Fitting a minibinder to a zinc ribbon protein

A surface made of strands and loops presents a binder with mixed chemistry: greasy side chains, charged groups and exposed backbone, all close together. Covering the greasy parts is generally favorable, while polar groups must trade their water for a new partner. That is the problem posed by this site on a zinc ribbon domain-containing protein from a Chloroflexota bacterium.

The target sequence: MTDQRLKFKCWNSDCQEEYSLLRSTEGVRIVLVACPFCGAEAEVDLKPYERRTTPTMRGDKTGEQTTLQLPDVLPTRPRSR

The starting design, a helical minibinder of 65 residues: SSPYMERLEREIERTIDYARREIRKMGSKEEKKEHAKRIIREAMEELPDEAVFSIGRRLRAILRQ

Structure prediction before any mutation:
Amino acid sequence: MTDQRLKFKCWNSDCQEEYSLLRSTEGVRIVLVACPFCGAEAEVDLKPYERRTTPTMRGDKTGEQTTLQLPDVLPTRPRSR
Amino acid sequence: SSPYMERLEREIERTIDYARREIRKMGSKEEKKEHAKRIIREAMEELPDEAVFSIGRRLRAILRQ
């Protein structure tokens, strides 16, 4: 399990700063963050960035994997209650 | 609290003390705001998330005065 540095775009129209935070994505569907510049609470749904891959070995179907293919800057939305 | 948390709290306090001194020297709210943003950007490169959030919250409080 490893953390990685993710970059986010603040959803607050009065702020719109980009910020990076260290986050783990393993086993995570929704990343919860707050913009350190304006305090806007935000979330990112990682489901749209999941990609299913099949190992390129010999037609064996075992080992199908899901990976994340993230954009350079993740759009955020206001945190839902 | 843990020795790790105590060290982190000291780093936060050092950052805020420095920021307060620099911001008091500035003549405009815009200069103060830009300095606060620079501090937050630097913290994001060096410190864990909880410190970055704490610094951001405290800098916003300073700027409200």
């Amino acid at each position: 399990m490893t953390d990685q540095r993710l970059k986010f775009k603040c959803w607050n129209s009065d702020c719109q700063e980009e910020y990076s935070l260290l986050r783990s994505t393993e086993g995570v569907r929704i990343v919860l963050v707050a913009c350190p510049f304006c305090g806007a609470e935000a979330e990112v749904d990682l489901k749209p960035y999941e990609r299913r891959t099949t190992p390129t070995m010999r037609g064996d179907k075992t080992g199908e994997q899901t990976t994340l293919q993230l954009p350079d800057v993740l759009p955020t939305r206001p945190r839902s209650r | 609290s843990s020795p790790y948390m105590e060290r982190l709290e000291r780093e936060i306090e050092r950052t805020i003390d420095y920021a307060r001194r620099e911001i008091r020297k500035m003549g405009s709210k815009e200069e103060k705001k830009e300095h606060a943003k620079r501090i937050i950007r630097e913290a994001m490169e060096e410190l864990p998330d909880e410190a970055v959030f704490s610094i951001g919250r405290r800098l916003r409080a300073i700027l409200r005065q």

The binder's second and third helices lie against the target's strands and a loop holding Pro36, Phe37 and Cys38. Each variant makes one swap in the best design so far and is compared with it. All structures and binding effects here are computed, not measured.

I40M, in the binder's second helix, is predicted to bind worse. Methionine rests against the target's Pro36 and Phe37, as isoleucine does, but contacts shift around it. Binder Met44, Phe53 and Arg60 gain contacts with that loop, while binder Arg41 leaves target Phe37 and binder Asp49 lets go of target Leu21 and Leu22. The compact, branched isoleucine may seat the helices better.

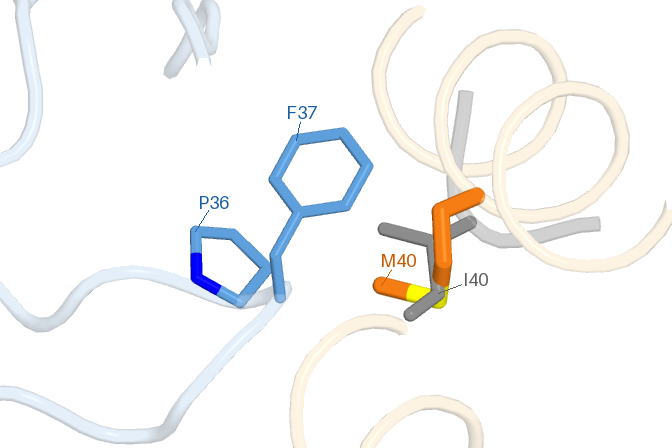
I40M beside target Pro36 and Phe37, with the old side chain in gray, the new one in orange and target residues in blue. Only one of the repeated predictions is pictured each time, with dashes for its possible hydrogen bonds; only those that persist from model to model count as bonds in the text.

K37Q is expected to hurt badly. Binder Lys37, in the second helix, lies against target Glu17 and Phe37 and forms a salt bridge with the glutamate. Glutamine still touches Phe37 and hydrogen bonds to Glu17, which suggests that a neutral hydrogen bond is a poor substitute for the charge pair.

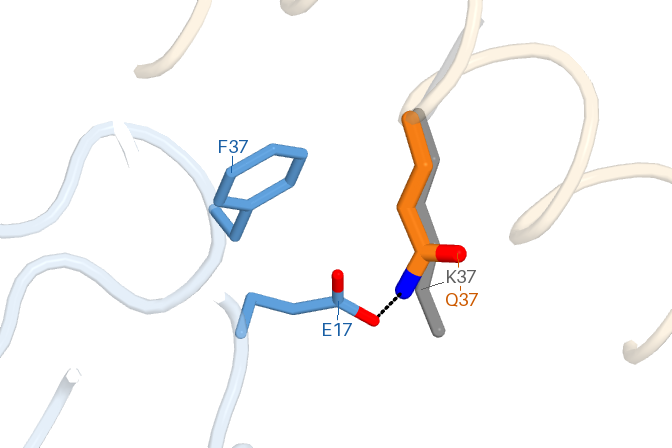
K37Q with target Glu17 and Phe37.

H35F leaves predicted binding about the same. Neither histidine nor phenylalanine keeps steady contact with the target from this spot on the second helix, and the swap is not kept.

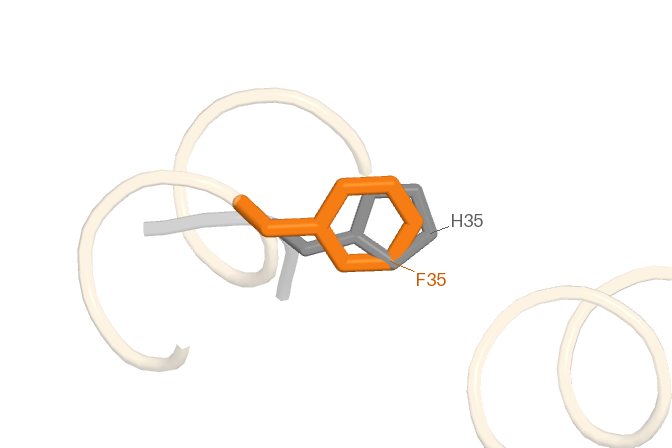
H35F, with no target residue close enough to draw.

For K37L, the predicted effect is strongly negative. The complex cannot be modelled with confidence, so there are no new contacts to read. Leucine is greasy like the stem of lysine but cannot pair with target Glu17, which again points to the positive charge.

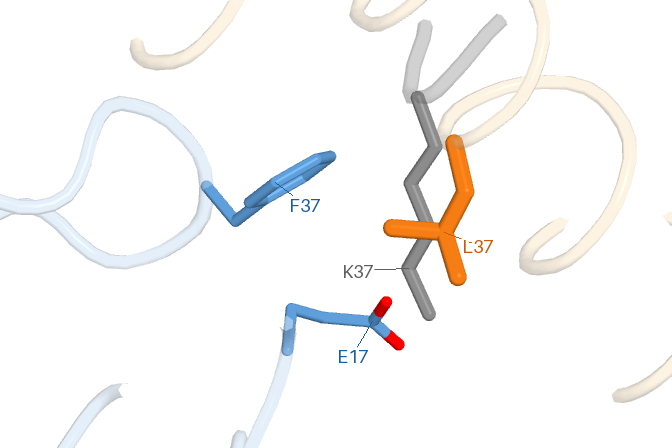
K37L next to target Glu17 and Phe37.

R60Q, in the third helix, is predicted to impair binding. Binder Arg60 leans on target Cys38 and hydrogen bonds to the backbone of target Pro36. Glutamine keeps the Cys38 contact but loses the bond, probably because it lacks the reach of arginine.

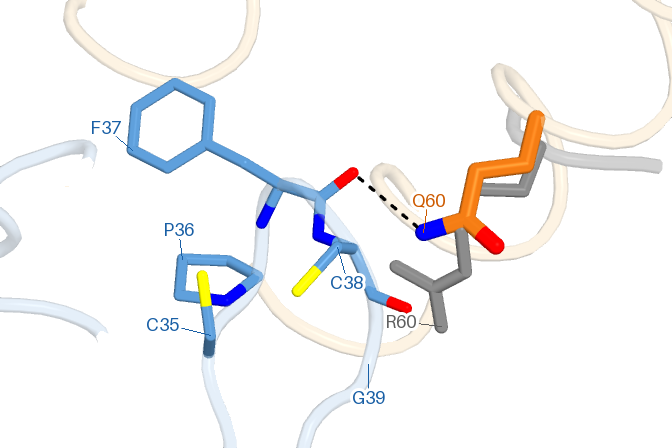
R60Q and the target stretch from Cys35 to Gly39.

E31A is expected to make little difference. Binder Glu31, in the second helix, has no lasting contact with the target, and neither does the alanine that replaces it. The glutamate stays.

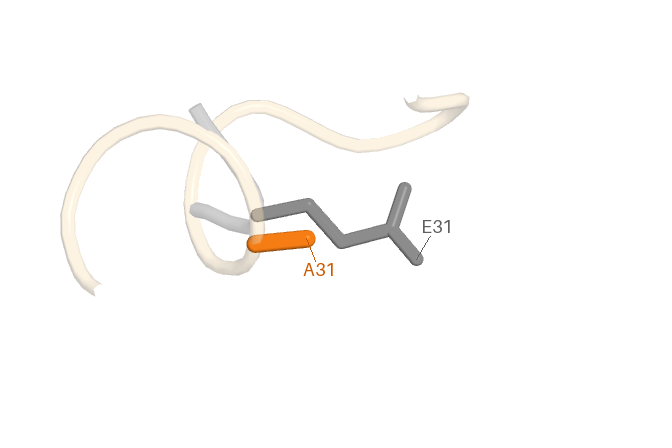
E31A, with no target residue near enough to show.

R41L is predicted to bind worse. Binder Arg41 sits one helical turn from Lys37 and shares its target partners, forming a salt bridge with Glu17 and lying against Phe37. Leucine preserves only the contact with the ring. The target's glutamate seems best served by having both positive side chains beside it.

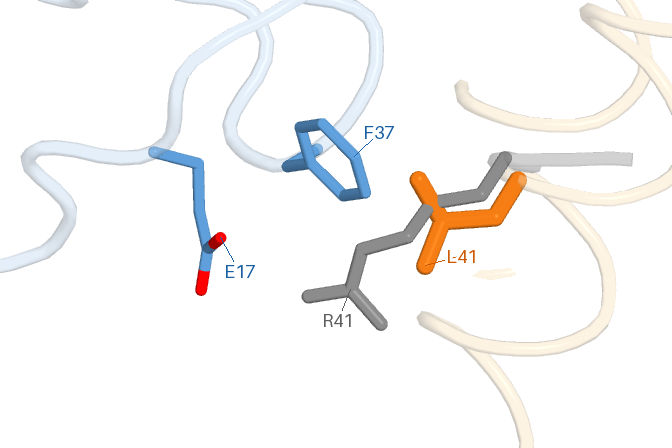
R41L with target Glu17 and Phe37.

R60A is expected to hurt a great deal. No reliable placement of the binder emerges. Alanine cannot offer arginine's hydrogen bond to the target's Pro36 backbone, and it is probably too short to touch target Cys38, which could explain why it costs more than glutamine.

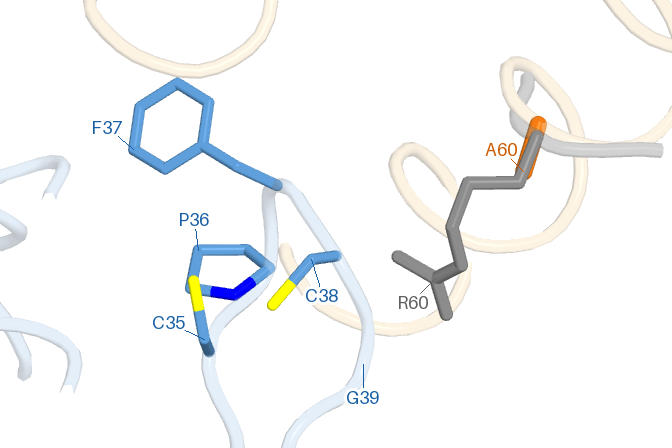
R60A beside target residues Cys35 through Gly39.

G56V, in the third helix, has a strongly negative predicted effect. Binder Gly56 only grazes target Pro36, and with valine the bound arrangement becomes uncertain. Glycine has no side chain, so its faint contact may mark a place where the helix passes too close to the loop to fit a branched group.

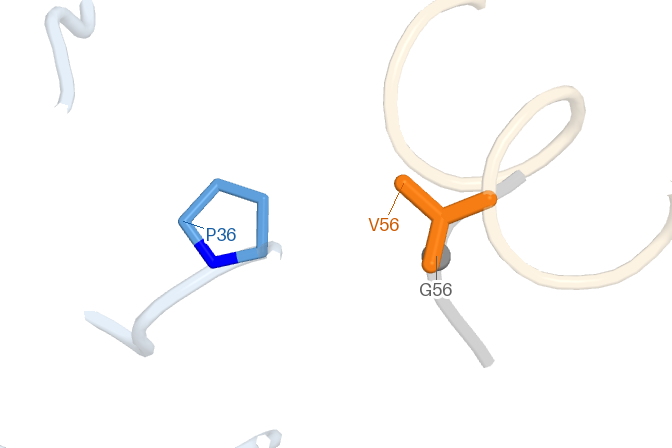
G56V next to target Pro36.

G56H is predicted to bind far worse. It too yields no trustworthy model of the complex. Histidine is flatter and more polar than valine, so their shared result suggests that the trouble near target Pro36 is bulk itself.

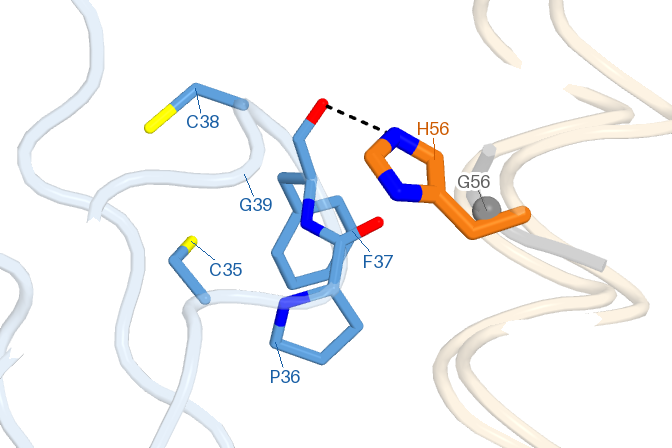
G56H with target Cys35, Pro36, Phe37, Cys38 and Gly39.

M44L, in the second helix, is predicted to bind about as well as the best design so far. Binder Met44 touches target Tyr19, Ser20 and Phe37, and its backbone hydrogen bonds to target Arg5. Leucine instead contacts Pro36 and Phe37. Meanwhile binder Phe53 gains target Pro36 as binder Val52 loses it, and binder Arg60 adds a hydrogen bond to the target's Phe37 backbone. The gains and losses may cancel, and methionine is retained.

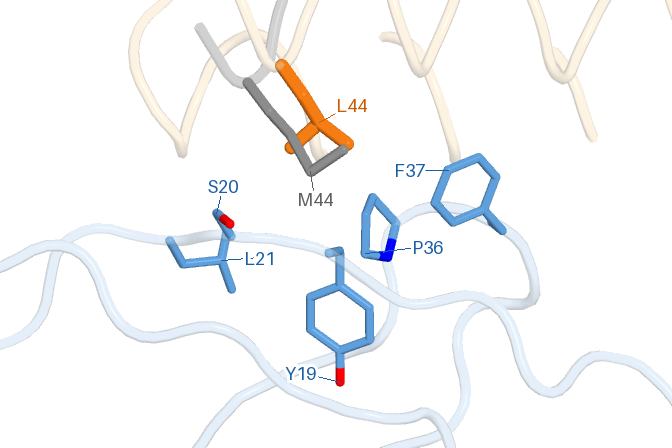
M44L among target Tyr19, Ser20, Leu21, Pro36 and Phe37.

R60H is predicted to impair binding severely. There is no dependable structure to inspect. Histidine can donate hydrogen bonds, but it is shorter and stiffer than arginine and mostly uncharged. Taken with glutamine and alanine, it suggests that reaching the backbone of target Pro36 calls for arginine's long chain and charged tip.

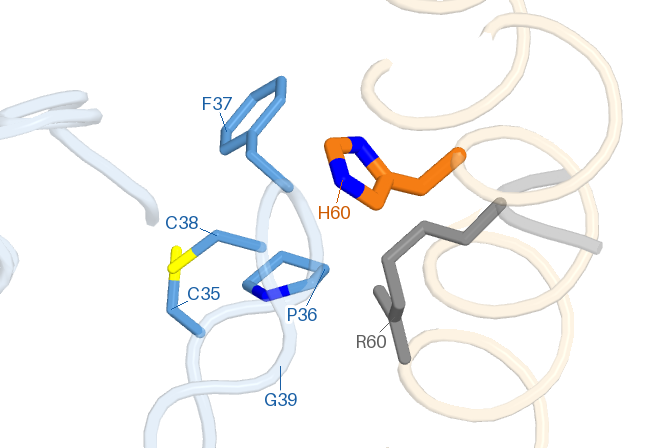
R60H alongside the target segment from Cys35 to Gly39.

The predicted effect of E46R is neutral. The swap reverses a charge on the second helix, but neither side chain holds a contact with the target. Extra positive charge appears to be of little use without a partner, and it is not carried forward.

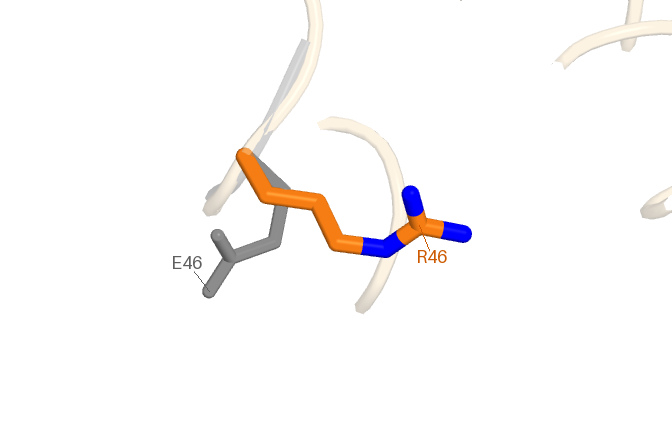
E46R, with no target residue in drawing range.

S54A is expected to neither help nor hurt. Although binder Ser54 follows the interface residue Phe53 in the third helix, it does not steadily engage the target, nor does alanine. The starting sequence remains the best design so far.

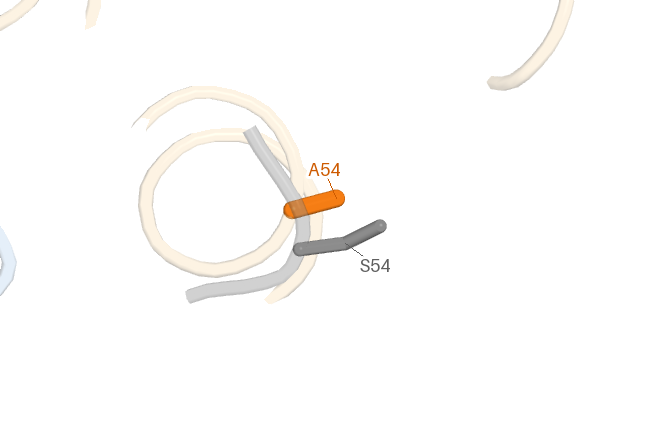
S54A, with no target residue close enough to appear.

D49A, in the third helix, is predicted to improve binding. Binder Asp49 looks well connected: it touches target Leu21, hydrogen bonds to the backbone of Leu22 and forms a salt bridge with Arg23. Alanine keeps only the Leu21 contact. Nearby, binder Val52 comes to rest on that same leucine, while binder Phe53 loses touch with it.

The contacts alone do not explain the gain. One possibility is that stripping water from the aspartate costs more than its polar bonds repay, whereas a methyl group sits comfortably against leucine. Alanine also favors helix formation. This variant becomes the best design so far, and Ala49 is carried forward.

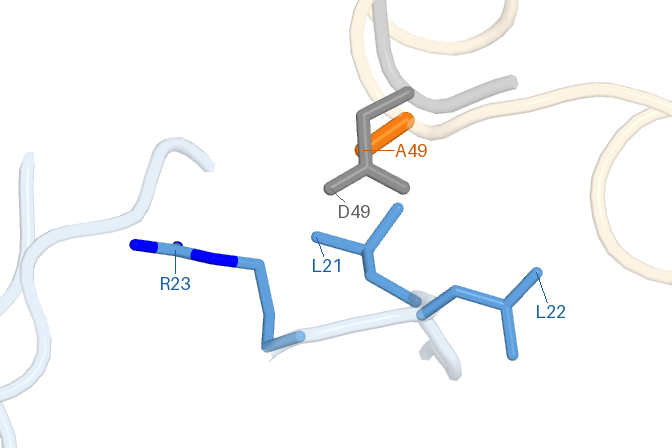
D49A with target Leu21, Leu22 and Arg23.

E45Q, made on that new background, brings no real change in predicted binding. Binder Glu45, in the second helix, just brushes target Arg5 and Ser20, and glutamine does the same. Its charge seems to count for little despite the nearby arginine, and the swap is dropped.

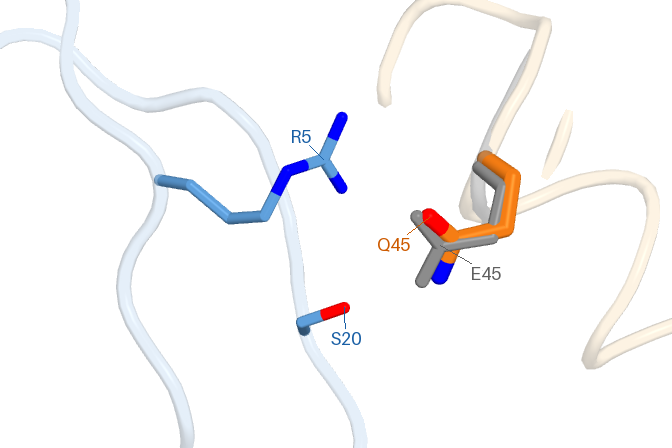
E45Q near target Arg5 and Ser20.

I40Y is expected to hurt sharply. Binder Ile40 fits against target Pro36 and Phe37, whereas the tyrosine variant cannot be placed on the target with any certainty. A large, rigid ring probably overfills the space. With methionine also unfavorable, the position appears sensitive to shape.

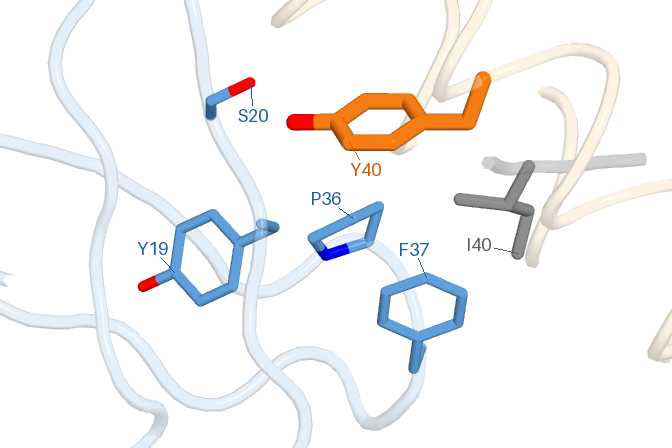
I40Y with target Tyr19, Ser20, Pro36 and Phe37.

F53M, in the third helix, is predicted to bind better. In the best design so far, binder Phe53 contacts only target Ala34. Methionine keeps that contact, adds target Val33 and recovers the one with target Leu21 that was lost with D49A. A flexible, greasy chain may follow the surface of these strands more closely than a flat ring can. The swap is kept.

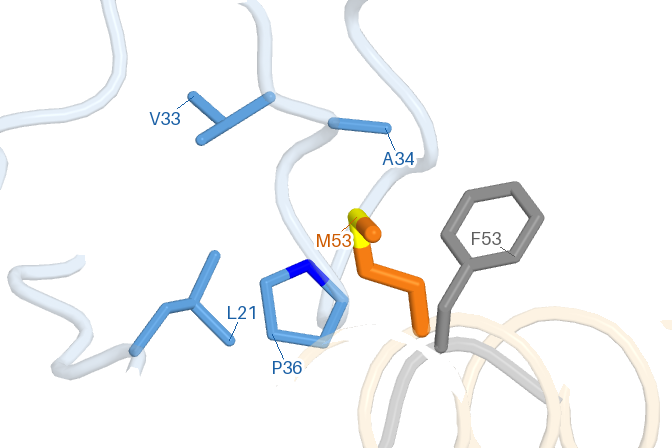
F53M among target Leu21, Val33, Ala34 and Pro36.

The best design overall is D49A+F53M. It is predicted to bind far better than the starting design, and its interface is modelled with confidence.

Its sequence: SSPYMERLEREIERTIDYARREIRKMGSKEEKKEHAKRIIREAMEELPAEAVMSIGRRLRAILRQ

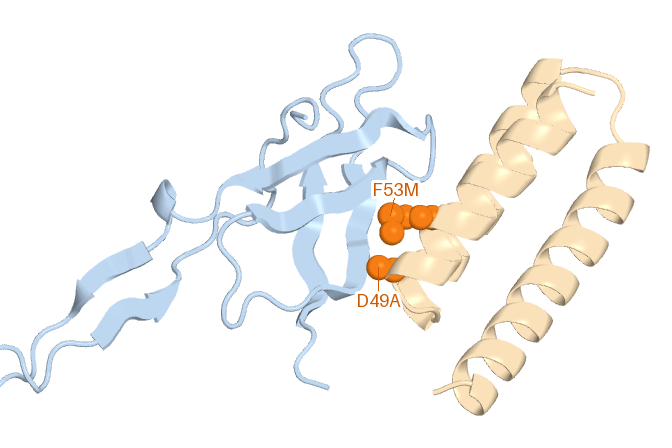
The whole final complex, with the target in pale blue, the binder in pale orange and the changed side chains, Ala49 and Met53, as orange spheres.

The predictions favor a binder that closely surrounds the target's Pro36 and Phe37. On the binder's second helix, that means a compact, branched isoleucine at position 40, flanked by positively charged Lys37 and Arg41, which pair with target Glu17 while lying against Phe37. Binder position 44 accepts either methionine or leucine. On the third helix, the predictions favor glycine at 56, apparently to leave room for the loop, and arginine at 60 to reach its backbone.

Over the target's strands, they favor modest nonpolar side chains: binder Ala49 and Val52 against target Leu21, and a flexible Met53 spanning target Leu21, Val33 and Ala34. Salt bridges need judging one at a time, since removing either of those to target Glu17 is expected to hurt, while the one to target Arg23 can go.

The changes to avoid, by these predictions, are neutral residues at binder positions 37 and 41, longer or larger side chains at 40, bulk at 56 and shorter replacements for Arg60. The swaps tried at binder positions 31, 35, 45, 46 and 54, which touch the target lightly or not steadily at all, leave predicted binding about where it is.